# Side-chain chemistry of a minibinder against an oxidized purine nucleoside triphosphate hydrolase

A surface that mixes exposed charges, hydrophobic side chains and open backbone asks a binder to compensate the first, cover the second and hydrogen-bond to the third, all from one fold. This was the problem posed by a site on the oxidized purine nucleoside triphosphate hydrolase of Candidatus Sungbacteria, which a helical minibinder of 94 residues was modelled to engage. All structures and changes in binding described here were computed, and none was measured.

The target sequence, possibly a single domain of the enzyme, was: MHIICTNAFLVQEGFVLLGWKQRGVVTGLLNGFGGRVDFGEDTAAAARREFTQETGGAEVLDLTPKGVVTFTCEEGSTDSIAMHIFRATRLFGTPRDTPEMRGIRWRRINESLFSELPPGDQLWLPTVLEGGSVEGHIHSAEPGGRVIRHRLKLVEAVRV

The starting binder was: MSDLSDEELFEEIRERLKELVAEFEREYAEADDTRDVEDQREKLRFAREKLERPDIDVKDLYQIASNLGLIDESEFQDELEDLREAAEKLLERQ

Modelled complex:
């Protein structure tokens, strides 16, 4: 099965807003906000909808697309996942835990944080959190597990 | 708050947020030293420093109130919501 999903990262002053996912492919993992894109739904609209659903009513207004990473696994799933990545900096409202996302907190962006994330995400998330973009493919042993191989094109944020 | 000029309201929100940040800093100073607690201590320090800056703006006040509301375990939720909404009203006038 080919699954299309979103993942949105809200970044402020060297911190990123993350939570512990309670459902879906990344259940039990520290993650940004997102989920499956509904049939016919725009990916940015899906990212906004999922952020609001998972935070109990908070909103992001400045979502910027940061590329697409495709995930496949050796074991544990025959699905391929196309993840559309977004970055935002402006939060409206106050996030609250929901049945789908718990432990929502601002996390300092550093190597200690990255070591808590799935190994595949460590390859692109630092670039995205600084405003850059990513495109490519990651093949892992299992969902969220050890990276077997990858091919990523990383583009750093443009500064003049 | 109902009879205050925009500038007076801004300063009232700013000063009350300073008091609340100090309260949260005291609470987190006594918490167990976990990674989450350390991140929140640092976030609170950034908020304190920003509240002292002469160039702080309404967007900063809004975000500080929202961020404190996220971590509040000491029943300031209603007050933090009021402060956030007051900052929102100021933001809408700009």
């Amino acid at each position: 099965m080919h699954i299309i999903c979103t993942n949105a990262f809200l970044v402020q002053e060297g911190f990123v807003l993350l939570g512990w996912k309670q459902r879906g492919v990344v259940t039990g993992l520290l993650n940004g906000f997102g989920g499956r894109v509904d049939f016919g739904e725009d990916t940015a609209a899906a990212a906004r909808r999922e952020f609001t659903q998972e935070t109990g009513g908070a909103e992001v207004l400045d979502l910027t697309p940061k590329g697409v990473v495709t995930f496949t696994c050796e074991e544990g799933s025959t699905d391929s996942i196309a993840m559309h990545i977004f970055r935002a900096t402006r939060l409206f409202g106050t996030p609250r835990d929901t049945p789908e996302m718990r432990g929502i907190r601002w996390r300092r962006i550093n190597e200690s944080l990255f070591s808590e994330l799935p190994p595949g995400d460590q390859l692109w998330l630092p670039t995205v959190l600084e405003g850059g973009s990513v495109e490519g493919h990651i093949h892992s042993a299992e969902p969220g597990g050890r990276v077997i191989r990858h091919r990523l094109k990383l583009v750093e944020a443009v500064r003049v | 708050m109902s009879d205050l000029s925009d500038e007076e309201l801004f300063e009232e929100i700013r000063e009350r947020l300073k008091e609340l940040v100090a309260e949260f800093e005291r609470e987190y100073a006594e918490a167990d030293d976990t990674r989450d607690v350390e991140d929140q201590r640092e976030k609170l320090r950034f908020a304190r420093e920003k509240l002292e800056r002469p160039d702080i703006d309404v967007k900063d006040l809004y975000q500080i109130a929202s961020n404190l509301g996220l971590i509040d375990e000491s029943e300031f939720q209603d007050e933090l919501e009021d402060l956030r909404e007051a900052a929102e009203k100021l933001l809408e006038r700009q």

In the starting model, binder helix 2 lay against target F15, the strand from R105 to R108, and the helical residues S112 and E116. Helices 3 and 4 met the target loop from L91 to R96, with helix 3 also reaching W106. In each round, a script made substitutions in the best design so far, the incumbent, and the variant was compared with it.

## Round 1: R35Y

With R35Y, predicted binding dropped sharply. Binder R35, in helix 2, had hydrogen-bonded to target S112 and formed a salt bridge with E116, despite lying near the like charge of R107. The variant could not be placed reliably on the target. Tyrosine lacks arginine's charge and flexible reach, and either loss may have mattered.

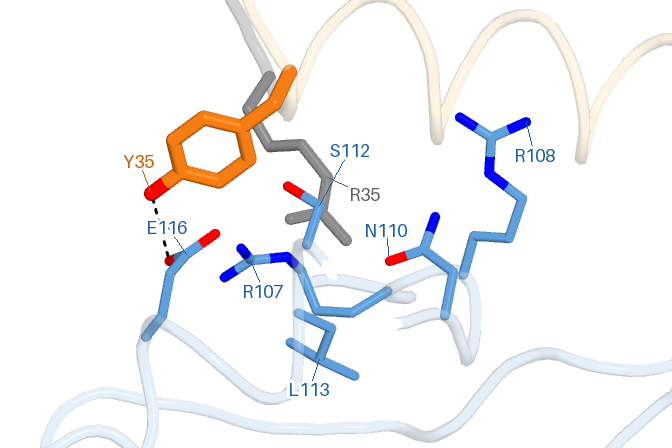
R35Y near target R107, S112 and E116, with the old side chain gray, the new one orange and target residues blue. In every panel, a dashed line is a polar contact in that particular model; the text goes by what most predictions agree on, which may be fewer bonds.

## Round 2: L91M

Recognition of the target was predicted to improve when L91M was made. Binder L91, in helix 4, had only grazed target R90, and methionine made no lasting contact. Binder Q40 gained packing against target R105, but the contacts offered no clear explanation for the benefit. L91M was carried forward.

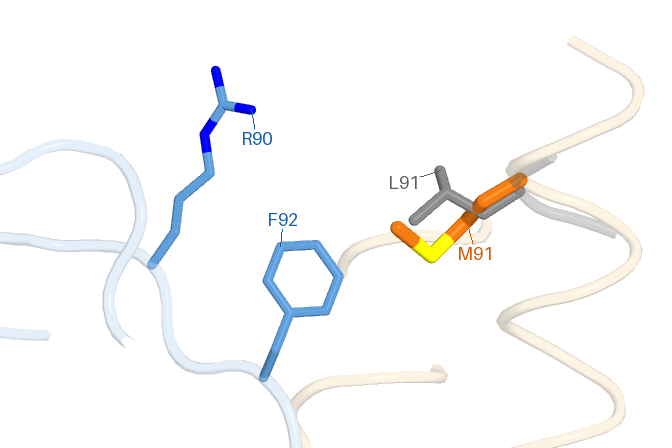
Binder L91M beside target R90 and F92.

## Round 3: Y62H/I71V

The next variant, Y62H/I71V, was modelled as a looser binder than the incumbent. Both substitutions lay in helix 3. Histidine preserved the packing of binder Y62 on target F92 but not its hydrogen bond to the G93 backbone, and binder S66 also lost its bond to G93. Valine gave up the faint contact of I71 with target R105. Although binder K43 and L70 gained contacts, weaker attachment to the loop may have outweighed them; the round could not separate the two substitutions.

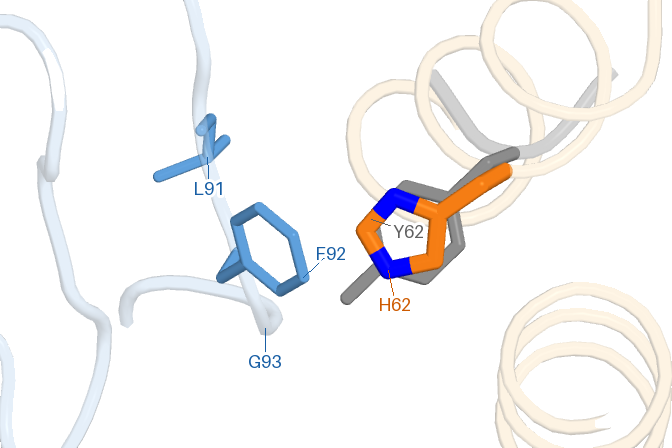
Y62H against target L91, F92 and G93.

## Round 4: D39E

The D39E variant was expected to bind far less tightly than the incumbent. Binder D39, in helix 2, had packed against target R107 and R108 and hydrogen-bonded to the R108 backbone. With glutamate, no trustworthy binding arrangement emerged. Since the charge was conserved, the likely difficulty was length: an extra methylene would carry the carboxylate past its backbone partner.

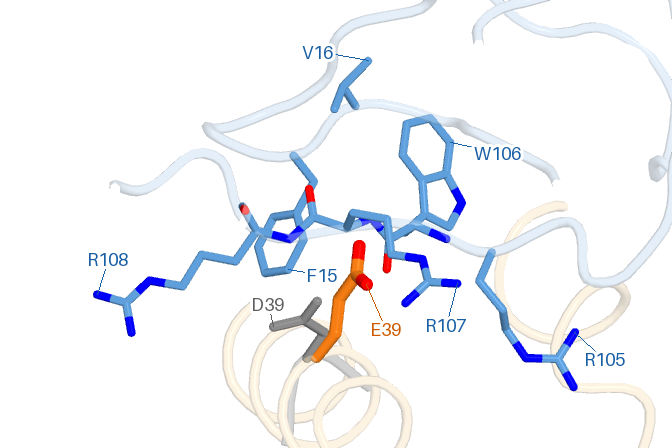
D39E laid onto the earlier design's pose, near target R107 and R108.

## Round 5: L70I/Q77R

Given L70I/Q77R, predicted binding rose. In helix 3, binder L70 had packed on target P95 and I104, whereas the β-branched isoleucine packed on P95 and W106. In helix 4, Q77 had hydrogen-bonded to target R96; arginine instead lay against that side chain, bringing like charges together. Binder E81 gained a salt bridge to R96, which may have offset the repulsion, and binder R84 gained a hydrogen bond to target T94. Some packing by binder R35 and Q63 was lost. Neither substitution could be credited alone, and both joined L91M in the incumbent.

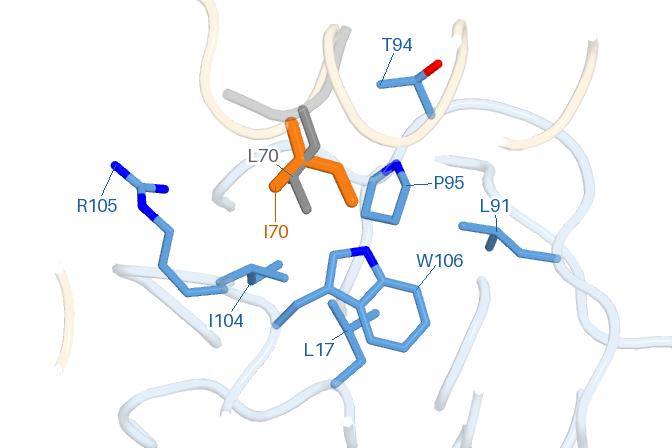
L70I among target P95, I104 and W106.

## Round 6: I71V

With I71V made alone, predicted recognition continued essentially unaltered, and the incumbent was retained. Binder I71 had by now come to pack on target R105, which the shorter valine did not reach. Binder D36 also lost its packing and salt bridge with R105, so these contacts appeared dispensable. This suggested that Y62H had caused the decline in round 3, although the background differed.

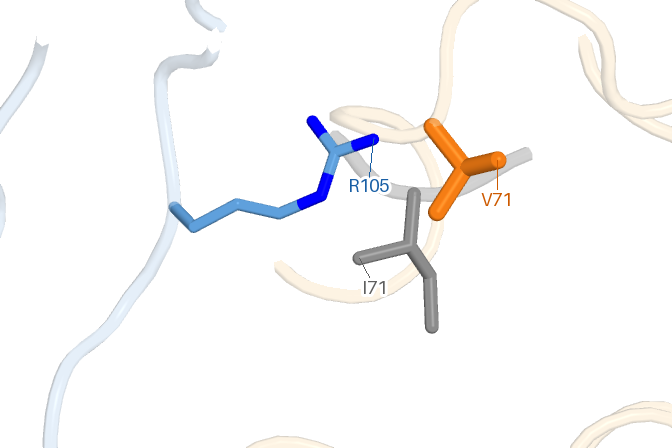
I71V beside target R105.

## Round 7: E42D/K43P

The E42D/K43P pair gave a binder predicted to be much looser than the incumbent. In helix 2, binder E42 had packed on target F15 and R108 and formed a salt bridge with the latter, while K43 lay against F15 and W106. The variant's position on the target was left uncertain. Aspartate shortens the acid's reach, and proline both removes a long side chain and disrupts helical hydrogen bonding, so either could have been responsible.

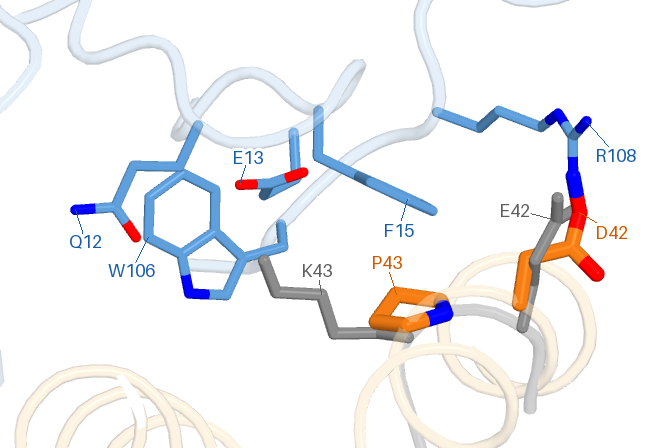
E42D/K43P near target F15, W106 and R108.

## Round 8: R35K/D36Q

The R35K/D36Q variant was computed to bind much less tightly than the incumbent. At binder position 35, lysine still hydrogen-bonded to target S112 but lost arginine's packing and salt bridge with E116. Glutamine at 36 abandoned the salt bridge with target R105 and merely brushed R107. Because the R105 bridge had disappeared without penalty in round 6, suspicion fell on R35K, although removing an acid beside this basic strand could also have contributed.

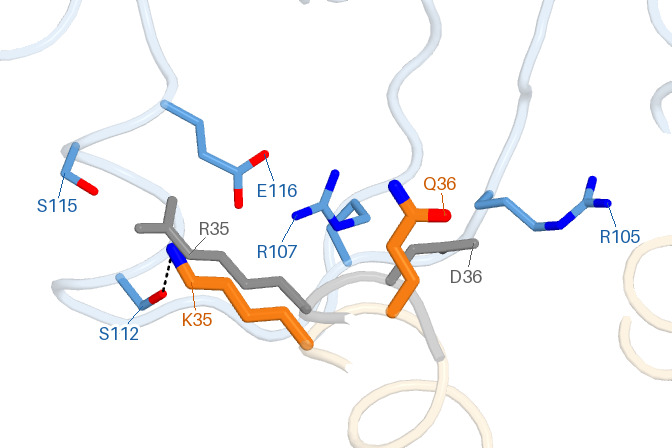
R35K/D36Q near target R105, R107, S112 and E116.

## Round 9: G69A

Modelled binding fell with G69A. Binder G69, in helix 3, had hydrogen-bonded through its backbone to target R96. Alanine lost that bond and made only glancing contact with T94. Binder S66 gained a bond to T94, but binder F46 came away from target F15. Even a methyl group, it seemed, hindered the close approach of helix to loop.

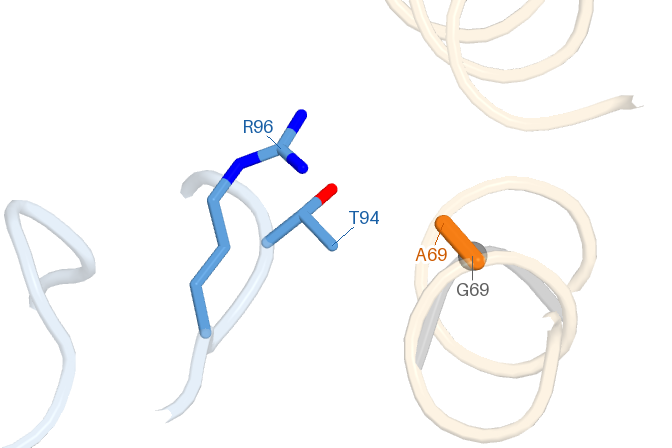
G69A beside target T94 and R96.

## Round 10: K43M/Y62H

When K43M/Y62H was made, predicted recognition deteriorated severely. The binder shifted on the target. Methionine kept none of the packing of binder K43 on target F15 and W106, and histidine left F92 and G93 for a marginal contact with Q12. Binder K59 and Q63 now met target E13, while R35 and D36 lost contacts. With both helices altered and the whole binder displaced, the cost could not be apportioned.

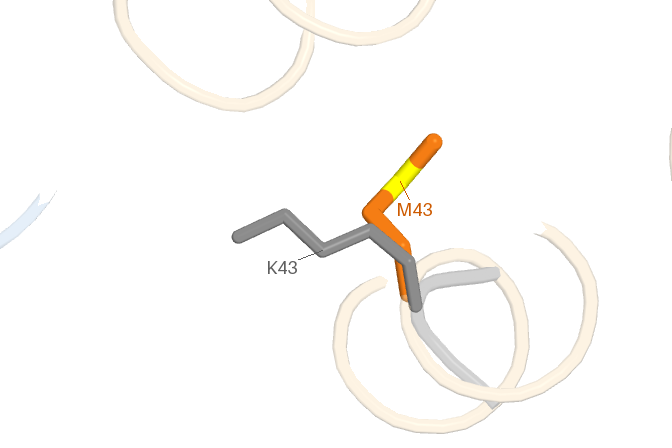
K43M with the old binder laid onto the new pose, where no target residue was close enough to be drawn.

## Round 11: Y62H/E73D

Evaluation of Y62H/E73D predicted a looser binder than the incumbent. Histidine at binder position 62 again covered target F92 without bonding to the G93 backbone. The acid at 73, in a binder loop, traded a slight contact with target R105 for an equally slight one with R96. The missing hydrogen bond was the more plausible cause, as histidine cannot reach as far as the tyrosine hydroxyl.

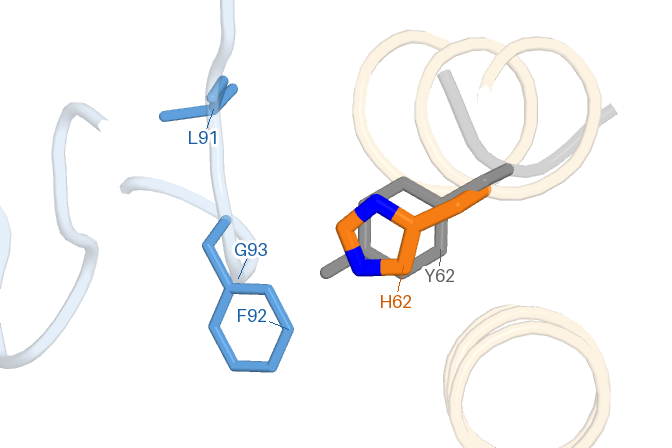
Y62H alongside target F92 and G93.

## Round 12: Q40Y/E42Q

The Q40Y/E42Q variant was expected to bind far more weakly than the incumbent. Binder Q40, in helix 2, had packed on target R105 and hydrogen-bonded to the W106 backbone, a fit that a bulky ring would struggle to copy. E42Q kept the side chain's size but removed the charge paired with target R108. No dependable model of the complex resulted, leaving each substitution's share unknown.

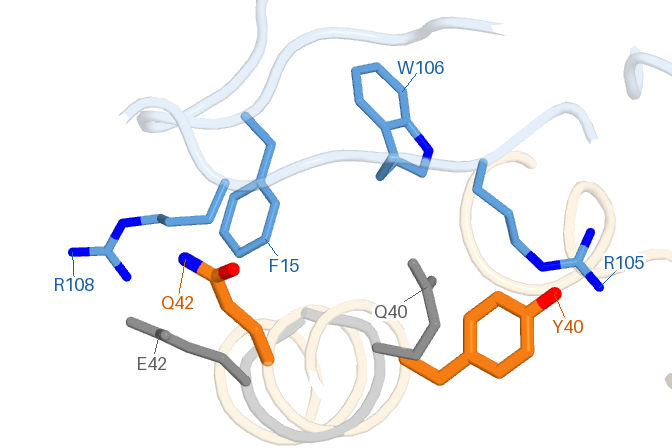
Q40Y/E42Q laid onto the earlier design's pose, near target F15, R105, W106 and R108.

## Round 13: Y62H/K89R

Given Y62H/K89R, predicted binding dropped steeply. Histidine at binder position 62 once more kept target F92 and lost G93, while neither lysine nor arginine at 89, in helix 4, steadily touched the target. Binder D39 lost its salt bridge with target R107, and K43 gained one with E13. The contacts did not clearly explain why the decline exceeded that of round 11.

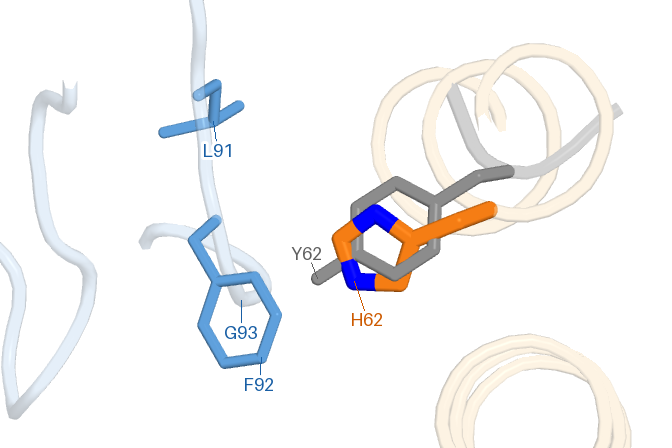
Y62H facing target L91, F92 and G93.

## Round 14: N67Q

Recognition was predicted to deteriorate greatly with N67Q. Binder N67, in helix 3, had both packed on and hydrogen-bonded to target W106. Glutamine retained the packing but bonded to target Q12 instead, and the salt bridge between binder E81 and target R96 disappeared. As at position 39, the same functional group on a longer side chain appeared to overshoot its partner.

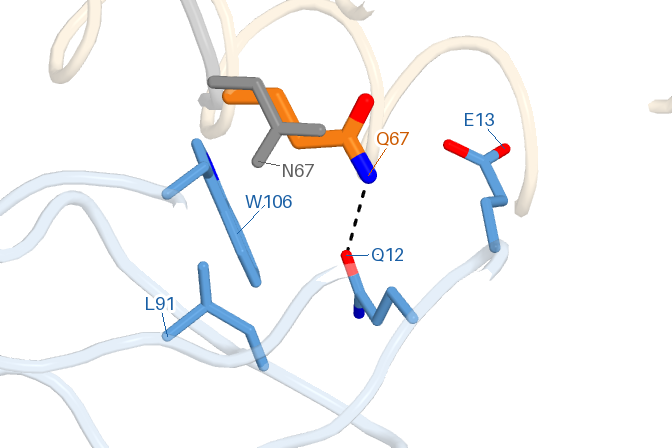
N67Q near target Q12 and W106.

## Round 15: S66G

The S66G substitution yielded a binder modelled as far looser than the incumbent. Binder S66, in helix 3, had hydrogen-bonded to the backbone of target G93, whereas glycine scarcely reached T94. Like charges also drew together, binder R35 with target R107 and binder E73 with target D97. Loss of the hydroxyl probably weakened the hold on the loop, and glycine may have made the helix less stable.

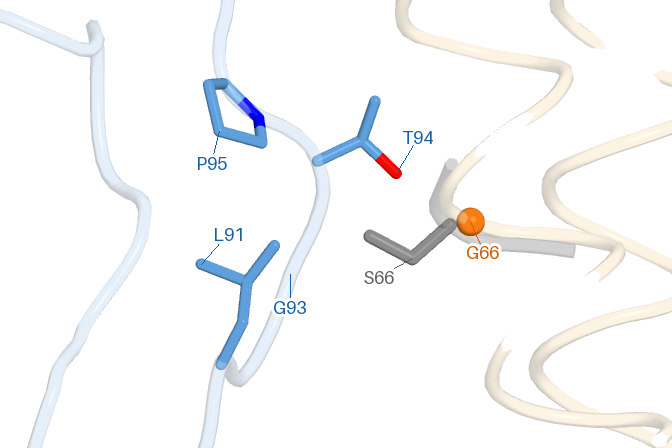
S66G beside target G93 and T94.

## Round 16: I70V

The I70V variant was predicted to bind less tightly than the incumbent. Valine at binder position 70 still packed on target P95 and W106, but with one carbon fewer it presumably filled the space less completely. Binder Q40 also lost its packing on target R105, and binder E73 approached the like-charged target D97.

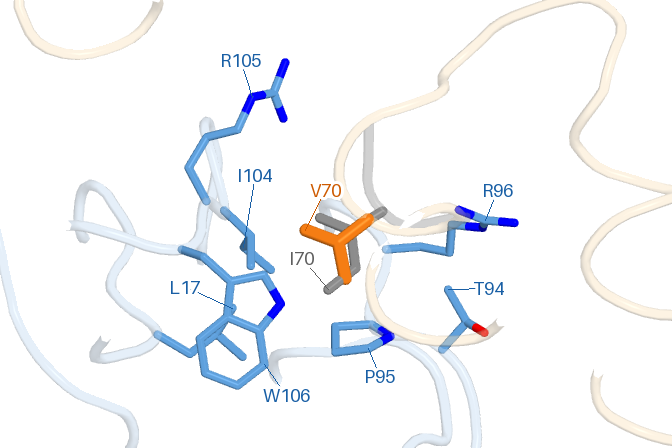
I70V among target P95, I104 and W106.

## Round 17: E42R

With E42R, computed binding fell drastically. The substitution replaced the binder acid that had paired with target R108 and packed on F15, and the variant had no well-defined placement. Repulsion between the arginines was a likely cause. The result was consistent with rounds 7 and 12, in which this glutamate had been shortened or neutralized alongside another change.

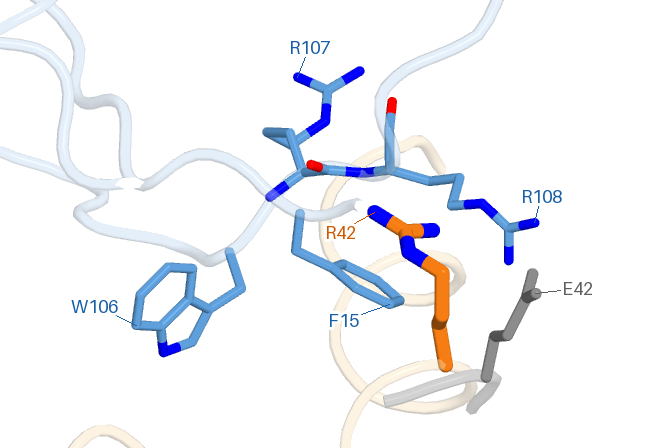
E42R laid onto the earlier design's pose, near target F15 and R108.

## Round 18: R84A

When R84A was made, predicted recognition worsened substantially. Binder R84 had extended from helix 4 to pack on target G93 and hydrogen-bond to T94; alanine reached neither. The salt bridge between binder D39 and target R107 was also lost. A long, polar side chain thus seemed to help tie this helix to the target loop.

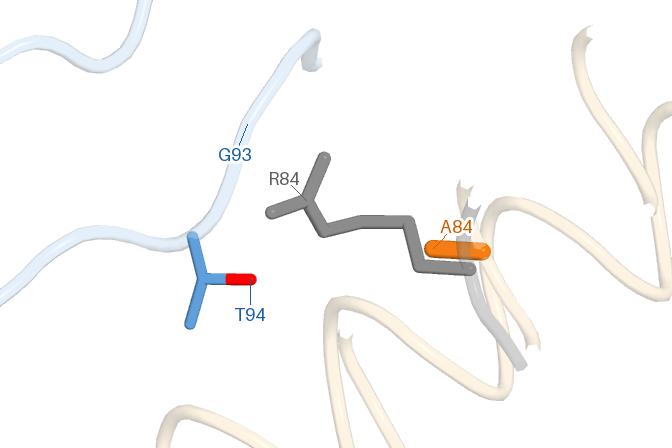
R84A near target G93 and T94.

## The resulting design

The best design was the incumbent established in round 5, carrying L70I/Q77R/L91M. It was predicted to bind far better than the starting binder, and its interface was modelled with confidence.

Its sequence was: MSDLSDEELFEEIRERLKELVAEFEREYAEADDTRDVEDQREKLRFAREKLERPDIDVKDLYQIASNLGIIDESEFRDELEDLREAAEKLMERQ

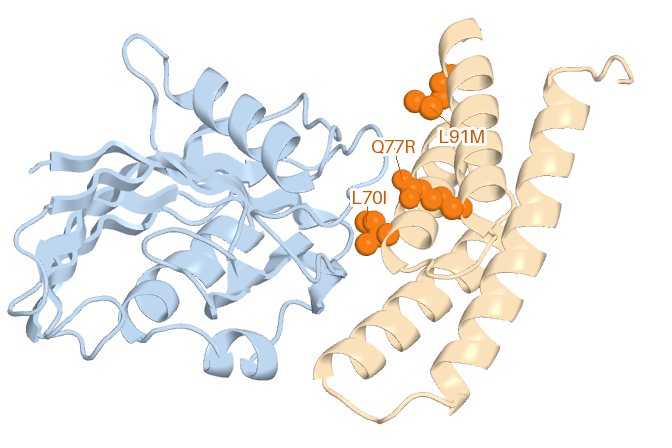
The whole final complex, with the target pale blue, the binder pale orange and the side chains that differ from the start as orange spheres.

## What the predictions favored at this site

Along the target's basic strand, the predictions favored acids of particular length in binder helix 2: aspartate at 39 for target R107 and the R108 backbone, and glutamate at 42 for the R108 side chain. Arginine at 35 suited target S112 and E116. Binder Q40, bonded to the W106 backbone, and K43, lying on F15 and W106, also appeared worth keeping, though they were changed only in pairs.

Against the target loop and W106, the models favored a close fit from binder helix 3: serine at 66 for the G93 backbone, asparagine at 67 for W106, glycine at 69 beside R96, and isoleucine over valine at 70 for P95 and W106. Tyrosine at 62 both covered target F92 and bonded to G93, and every variant with histidine there fared worse, although none isolated it. From helix 4, arginine at 84 was favored for target G93 and T94. The benefit of binder R77 was never separated from that of I70, and that of M91 remained unexplained, while position 71 tolerated valine.

The changes to avoid, according to the predictions, were lengthening binder D39 or N67, reversing the charge at 42, placing tyrosine at 35, adding bulk at 69, and trimming the side chains at 66, 70 or 84. At this site, the reach of a side chain appeared to matter as much as its chemical class.